# Design review: a minibinder against ribonuclease VapC

The target is ribonuclease VapC from Thermococcaceae. Its binding site spans several helices and neighboring loops, where hydrophobic patches lie among polar and charged side chains.

Target sequence: MGGVAVVDTNVLLYSVNRSSERYEEARDIINSLDRIVLPTIVVYEFVWNLAVAGASPQEAERTLSKILLNERVALADDRGYLLSAFELFGNLGLKHYNDSVILAIAKEVGTLASYDKKLRNRARKVGIKTIPEVLE

Starting binder, 67 residues: DDDYEGFWSAESRRRFDLYTAMLEAVERLPDSPEAEEIKRRFFEAWLDAVENGETPEALRRRMRELQ

Co-folded model of the target and the binder:
């Protein structure tokens, strides 16, 4: 299996924690992609989650460095999507801006890897394919 | 090499395990205003516990008490 997808924060988090019940599935998703698109806002959220989890700056840096060394990872420049994200709010309030930027990029890419039910529902409404296709 | 966290300290590893378990549990909640409130309370309690340097065991107990 190949293809290109935007990978959101929770997929990254589960893919790096062997104790997660979703670890194997998240690793399979990441390993199946020919190109892993990471919006820079996802990188900020990922590091914030590591900090919240209690990682030291040194621990977080080593983990992130290993992710970015993966040659299939492509950082997406969010600058081109800052305004177009406003088209994707539907009826949601401004606190959903970051997710809307992720969706704007995923609309260009075509596929979003995410475990977030709300984000996945928003993605499918605008024609973005979600993986895993079905959540349990 | 897929070792993304094995070099973390044992305490950081225990906190990470608890954090991801909390995320997995929260993700199973329905997409509703009630679930968003539960999610917010859990993250707020988690952040407070981490800021105060609470042990992983104390943090686990705190998360249980929010349920």
């Amino acid at each position: 299996m190949g293809g290109v997808a935007v990978v959101d924060t929770n997929v990254l988090l589960y893919s790096v924690n062997r104790s997660s019940e979703r670890y194997e599935e998240a690793r399979d998703i990441i390993n199946s992609l020919d190109r892993i698109v990471l919006p820079t806002i996802v990188v900020y959220e990922f590091v914030w989650n590591l900090a919240v989890a209690g990682a030291s700056p040194q621990e977080a840096e080593r983990t992130l460095s290993k992710i970015l060394l993966n040659e299939r990872v492509a950082l997406a420049d969010d600058r081109g999507y800052l305004l177009s994200a406003f088209e994707l709010f539907g009826n949601l309030g401004l606190k959903h801006y970051n997710d809307s930027v992720i969706l704007a990029i995923a609309k260009e890419v075509g596929t979003l890897a995410s475990y977030d039910k709300k984000l996945r529902n928003r993605a499918r409404k605008v024609g973005i394919k979600t993986i895993p296709e079905v959540l349990e | 090499d897929d070792d993304y966290e094995g070099f973390w300290s044992a305490e950081s590893r225990r906190r990470f395990d608890l954090y991801t378990a909390m995320l997995e549990a929260v993700e199973r909640l329905p997409d509703s205003p009630e679930a968003e409130e539960i999610k917010r309370r859990f993250f707020e309690a988690w952040l407070d516990a981490v800021e105060n340097g609470e042990t992983p065991e104390a943090l686990r107990r705190r998360m249980r008490e929010l349920q």

The binder meets the site with its N-terminal loop, its first helix and part of its second. Every structure and binding outcome described here comes from computational prediction rather than measurement. Each trial makes a change to the baseline, the best design so far, and is judged against it.

## Trial 1: E5L

Binder Glu5, in the N-terminal loop, touches target Asn17 and hydrogen-bonds to the backbone of target Arg18. The predicted verdict on E5L is a gain, and it enters the baseline. Leucine gives up the hydrogen bond but lies against both Val16 and Asn17 of the target, suggesting that nonpolar contact is worth more here.

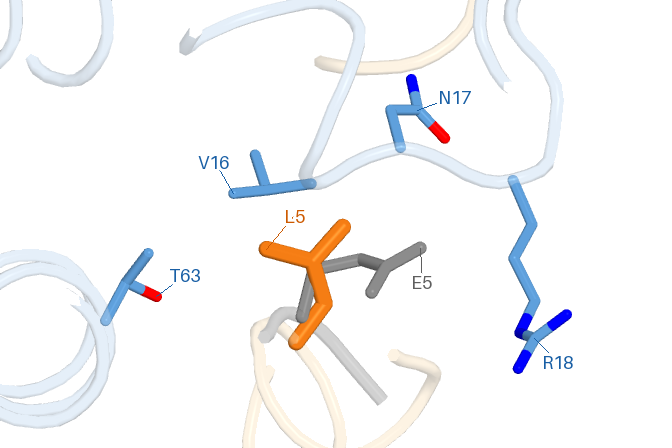
E5L beside target Val16, Asn17 and Arg18, with the old side chain gray, the new one orange and target residues blue. Dashes in these pictures mark polar contacts in a single prediction; the text goes by what most predictions agree on, which may be fewer bonds.

## Trial 2: E27L

Glu27, in the binder's first helix, hydrogen-bonds to target Asn10 and Tyr14 and forms a salt bridge with Arg22. For predicted binding, E27L is detrimental, so glutamate stays. Leucine touches target Asn10 and Asp116, which probably cannot repay the lost polar bonds.

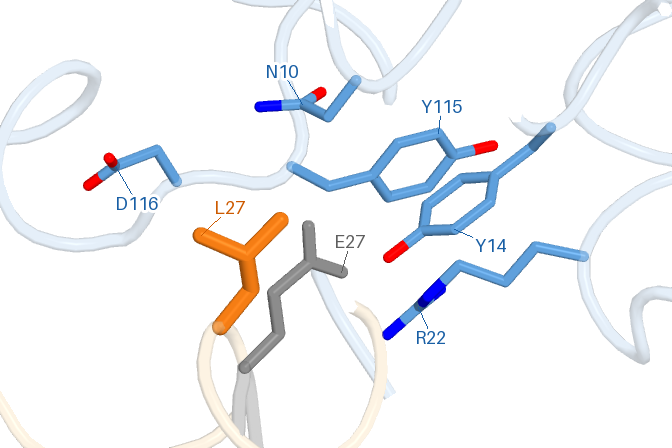
E27L with target Asn10, Tyr14, Arg22 and Asp116.

## Trial 3: W46F

Trp46, in the binder's second helix, rests against target Val52 and Ala53 and hydrogen-bonds to the Val52 backbone. With W46F in place, the binder is predicted to outperform the baseline, and the change is kept. Phenylalanine touches the same residues without the hydrogen bond, while binder Val50 reaches target Gly54. The smaller ring may let the helix settle more comfortably.

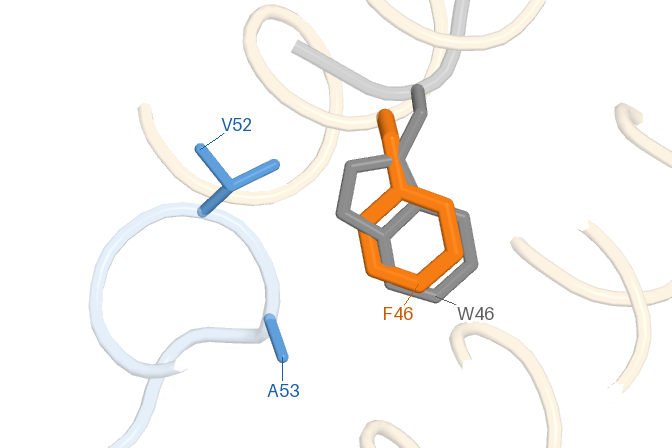
W46F with target Val52 and Ala53.

## Trial 4: W8R

Trp8, in the binder's N-terminal loop, lies against target Leu50, Ala55 and Glu59, and hydrogen-bonds to Thr63 and the Glu59 backbone. With W8R, the binder is expected to bind less tightly, so tryptophan stays. Arginine leaves those partners and sits beside the like-charged target Arg62, while binder Tyr4 loses its hold on target Thr63, Lys66 and Ile67. The indole probably anchors the loop.

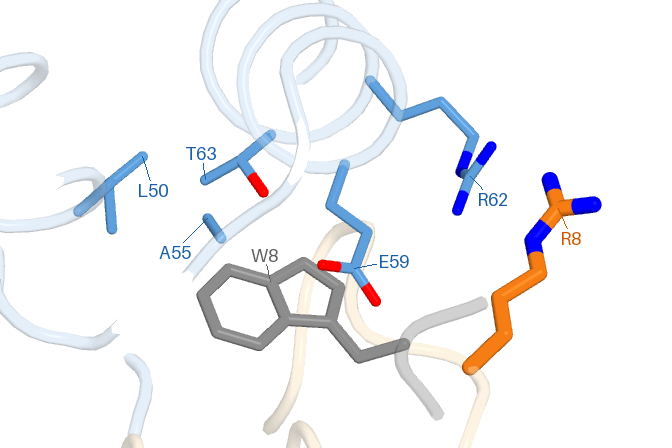
W8R with target Leu50, Ala55, Glu59, Arg62 and Thr63.

## Trial 5: E24Y

Glu24, in the binder's first helix, hydrogen-bonds along the target's Ser20 to Arg22 loop, close to the like charge of Glu21. E24Y comes out as a computed gain and is carried forward. Tyrosine keeps a backbone hydrogen bond to target Tyr14 and lies against Glu21 and Arg22. Relief of repulsion and the broad ring surface may both contribute.

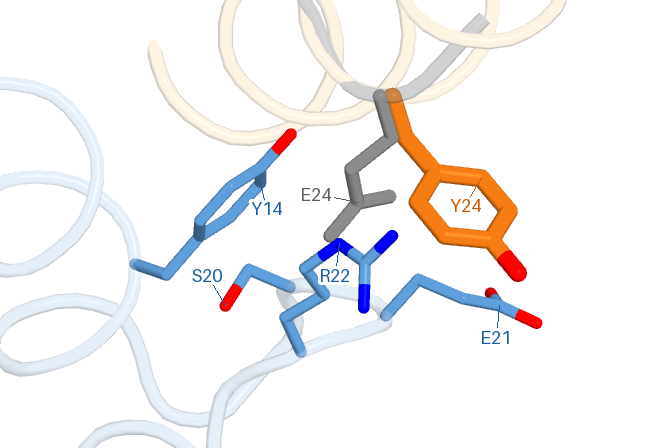
E24Y with target Tyr14, Ser20, Glu21 and Arg22.

## Trial 6: F46E

Binder Phe46 sits against target Val52. In terms of modelled binding, F46E is severely detrimental and is discarded. Glutamate only grazes that valine. Putting a charge in place of a hydrophobic ring may spoil this patch or the binder's own packing, though the contacts alone do not explain so large a loss.

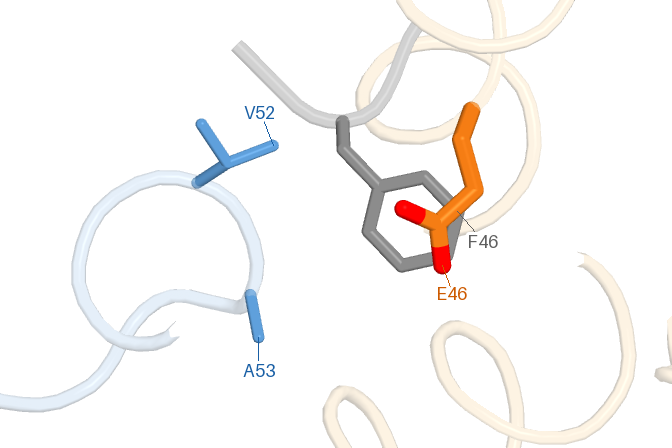
F46E with target Val52 and Ala53.

## Trial 7: Y24N

Binder Tyr24 rests on target Glu21 and Arg22. Carrying Y24N, the binder is predicted to underperform the baseline, so tyrosine remains. Asparagine hydrogen-bonds to both residues, but binder Glu27 loses its salt bridge to target Arg22. Since asparagine is also neutral, tyrosine's advantage seems to involve its ring as well as its lack of charge.

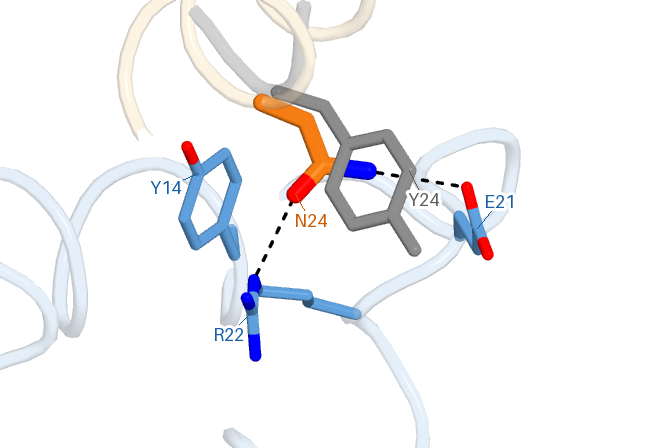
Y24N with target Tyr14, Glu21 and Arg22.

## Trial 8: V50Q

Val50, in the binder's second helix, only skims the target from Ala51 to Gly54. With V50Q, binding is expected to be about as tight, and valine is retained. Glutamine makes contact with target Gly54, apparently too peripheral an addition to matter.

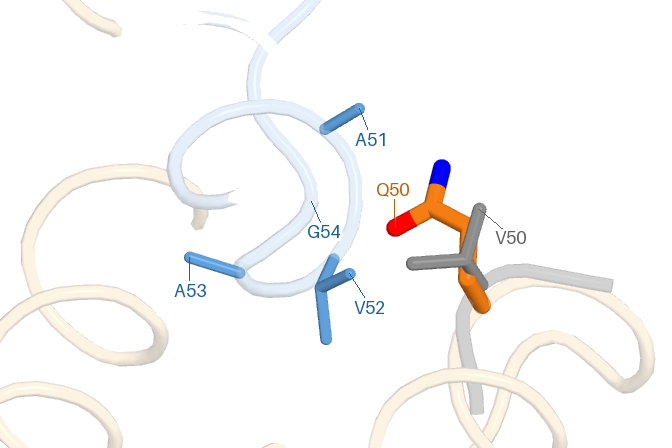
V50Q with target Ala51, Val52, Ala53 and Gly54.

## Trial 9: D31N

Asp31, in the loop after the binder's first helix, forms a salt bridge with target Lys118. The predicted verdict on D31N is neutral, and the baseline stands. Asparagine hydrogen-bonds to the same lysine, so the charge appears dispensable.

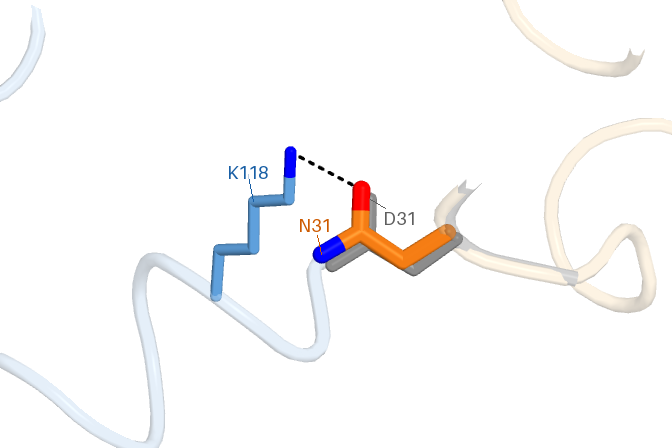
D31N with target Lys118.

## Trial 10: L5M

Binder Leu5 lies against target Val16 and Asn17. As far as computed binding goes, L5M is neutral, and leucine stays. Methionine covers the same residues, which suggests that the position favors nonpolar bulk without demanding an exact shape.

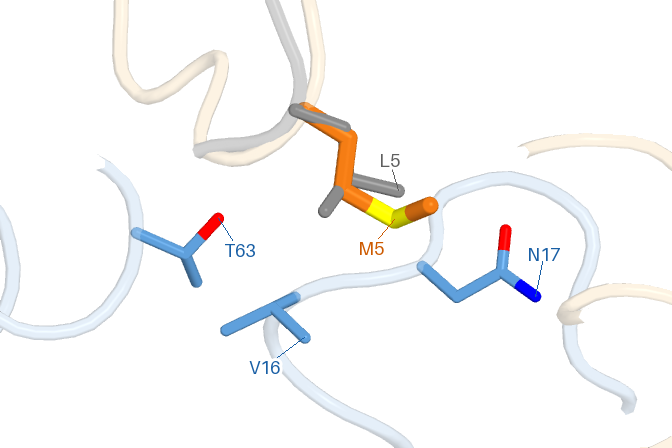
L5M with target Val16, Asn17 and Thr63.

## Trial 11: W8R

This change returns on a baseline that now includes E24Y, with binder Trp8 still engaging target Leu50, Ala55, Glu59 and Thr63. With W8R in place, the modelled binder falls short of the baseline, and the change is dropped. Arginine again ends up beside target Arg62. New backbone hydrogen bonds from binder Gly6 apparently cannot make up for the missing indole.

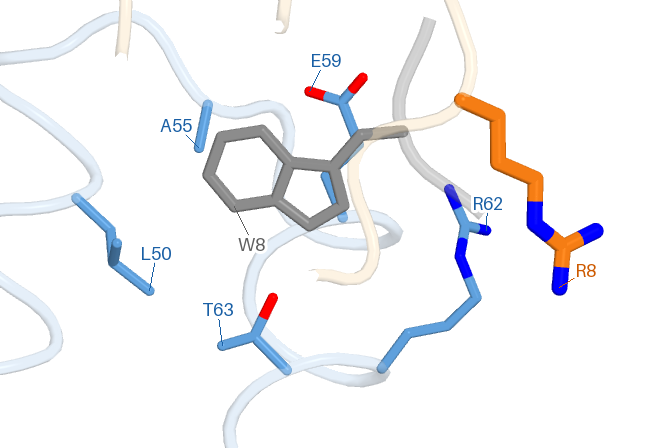
W8R among target Leu50, Ala55, Glu59, Arg62 and Thr63.

## Trial 12: T20W

Thr20, in the binder's first helix, touches target Tyr14 and Ser20 and hydrogen-bonds to Asn17. With T20W, the binder is expected to bind far less tightly, so threonine stays. Tryptophan reaches target Leu13 and bonds to its backbone, but the Asn17 hydrogen bond disappears, and binder Phe16 and Leu23 both lose contact with that leucine. The large ring probably crowds out its neighbors.

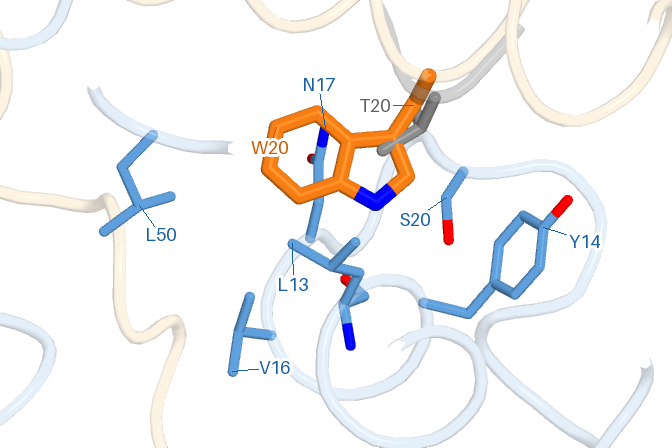
T20W with target Leu13, Tyr14, Asn17 and Ser20.

## Trial 13: E27R

Binder Glu27 now hydrogen-bonds to target Tyr14 and pairs with Arg22. E27R registers as a predicted loss and is set aside. Arginine touches target Asn10 and forms a salt bridge with Asp116 instead. As with leucine, giving up target Tyr14 and Arg22 seems to cost more than the new partners return.

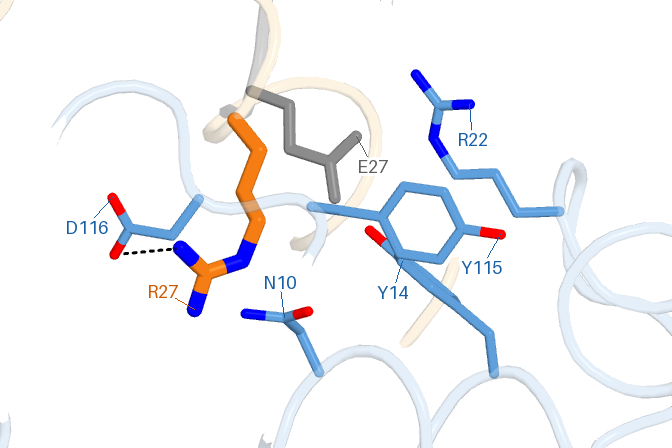
E27R with target Asn10, Tyr14, Arg22 and Asp116.

## Trial 14: T20F

Binder Thr20 still sits against target Tyr14 and Ser20, hydrogen-bonded to Asn17. For predicted binding, T20F is strongly detrimental, and the baseline is unchanged. Phenylalanine touches those residues and target Leu13, but lacks the hydrogen bond. Binder Phe16 and Leu23 again lose that leucine, reinforcing the inference that an aromatic ring is too large here.

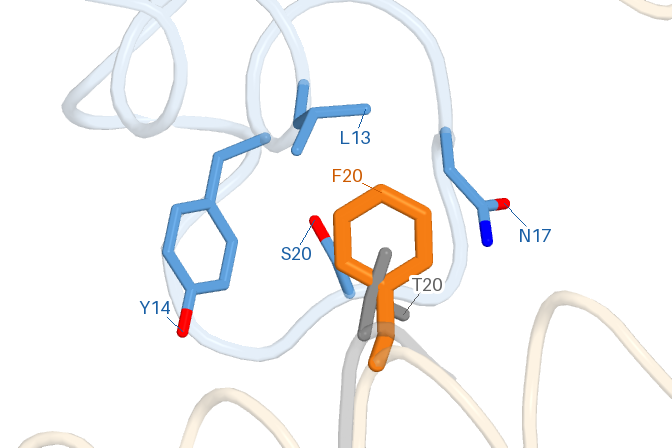
T20F with target Leu13, Tyr14, Asn17 and Ser20.

## Trial 15: W8S

Binder Trp8 spans target Leu50, Ala55, Glu59 and Thr63. With W8S in place, the binder is predicted to trail the baseline, so tryptophan is kept. Serine only brushes target Glu59 and Arg62. Because a small neutral residue also loses ground, the missing indole is a likelier common cause than arginine's charge.

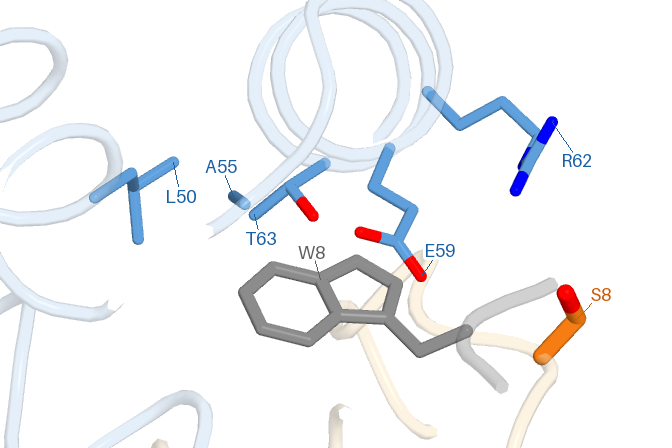
W8S with target Leu50, Ala55, Glu59, Arg62 and Thr63.

## Trial 16: Y19Q

Tyr19, in the binder's first helix, hydrogen-bonds to target Asn49 and touches Val52 and Ala53. With Y19Q, the binder is expected to hold on about as tightly, and tyrosine stays. Glutamine bonds to both the side chain and backbone of target Asn49, perhaps offsetting the lost hydrophobic contact.

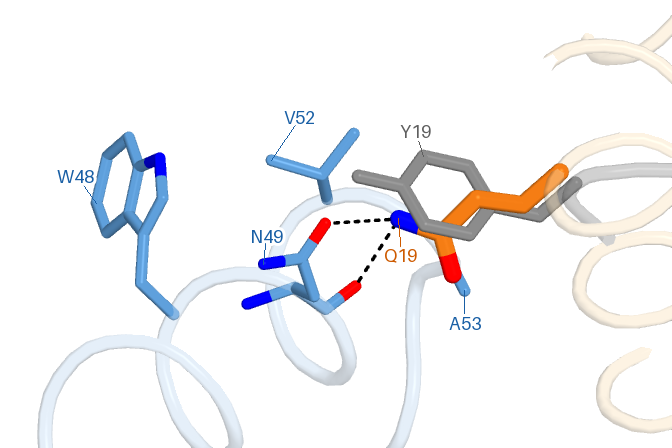
Y19Q with target Asn49, Val52 and Ala53.

## Trial 17: F7E

Phe7, in the binder's N-terminal loop, leans on target Arg62. The computed verdict on F7E is a gain, and it joins the baseline. Glutamate keeps that contact and adds a salt bridge, the likely source of the benefit. Distant shifts may also count: binder Arg60 pairs with target Glu21, and binder Phe43 replaces Phe46 against target Val52.

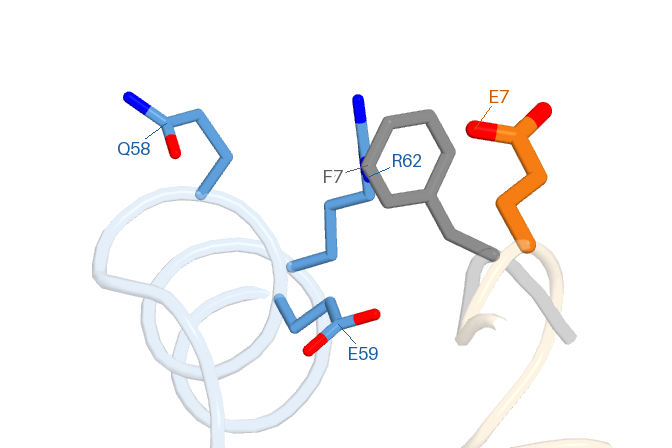
F7E with target Gln58, Glu59 and Arg62.

## Trial 18: Y4F

Binder Tyr4, in the same loop, lies against target Val16, Lys66 and Ile67, with its backbone hydrogen-bonded to Thr63. For modelled binding, Y4F is neutral, and tyrosine remains. Phenylalanine preserves these contacts and also touches target Arg27, so the hydroxyl seems to contribute little.

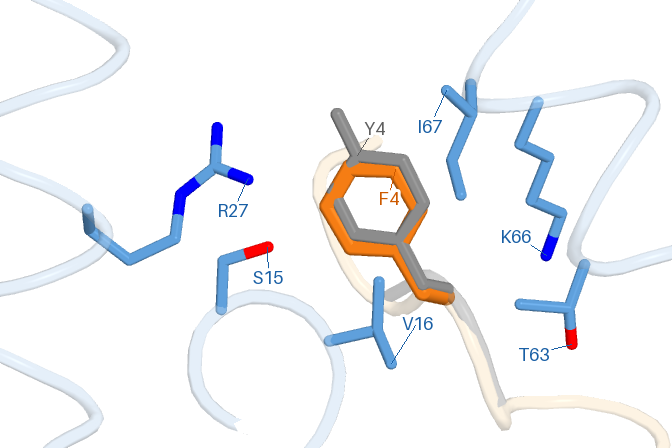
Y4F with target Val16, Arg27, Thr63, Lys66 and Ile67.

## The resulting design: E5L/F7E/E24Y/W46F

The best design overall is the baseline set in trial 17. It is predicted to bind far better than the starting design, and its interface is modelled with confidence.

Final sequence: DDDYLGEWSAESRRRFDLYTAMLYAVERLPDSPEAEEIKRRFFEAFLDAVENGETPEALRRRMRELQ

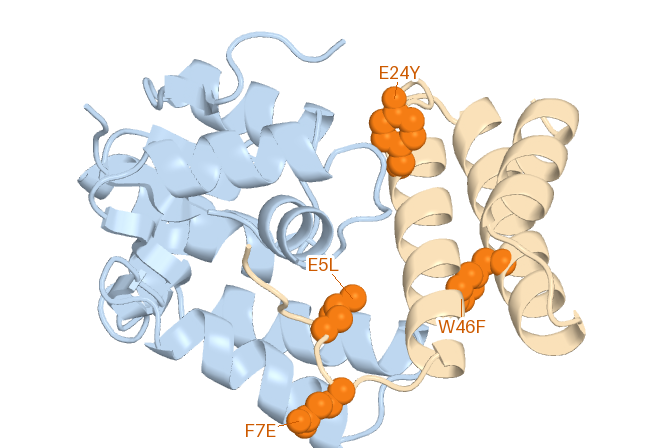
The whole final complex, with the target pale blue, the binder pale orange and the side chains of E5L/F7E/E24Y/W46F as orange spheres.

## What this target wants from a binder

In the binder's N-terminal loop, the predictions favor tryptophan at position 8, against target Leu50, Ala55, Glu59 and Thr63, over either arginine or serine. They also favor leucine or methionine at position 5, by target Val16, and glutamate at position 7, opposite target Arg62. Tyrosine and phenylalanine serve about equally at position 4.

Along the first helix, they favor a compact threonine at position 20, bonded to target Asn17 and leaving room for binder Phe16 against target Leu13. Position 24 does best with tyrosine over target Glu21 and Arg22, and position 27 with glutamate engaging target Tyr14 and Arg22. In the second helix, phenylalanine is the best residue tried at position 46, although its role may be partly internal, since it no longer rests on target Val52 in the final model. Binder positions 19, 31 and 50 tolerate the amide side chains tried there, without benefit.

The predictions weigh most heavily against an aromatic ring at binder position 20 and glutamate at position 46. They also disfavor replacing binder Trp8, Tyr24 or Glu27 with the alternatives tried, even where the replacement finds new contacts of its own.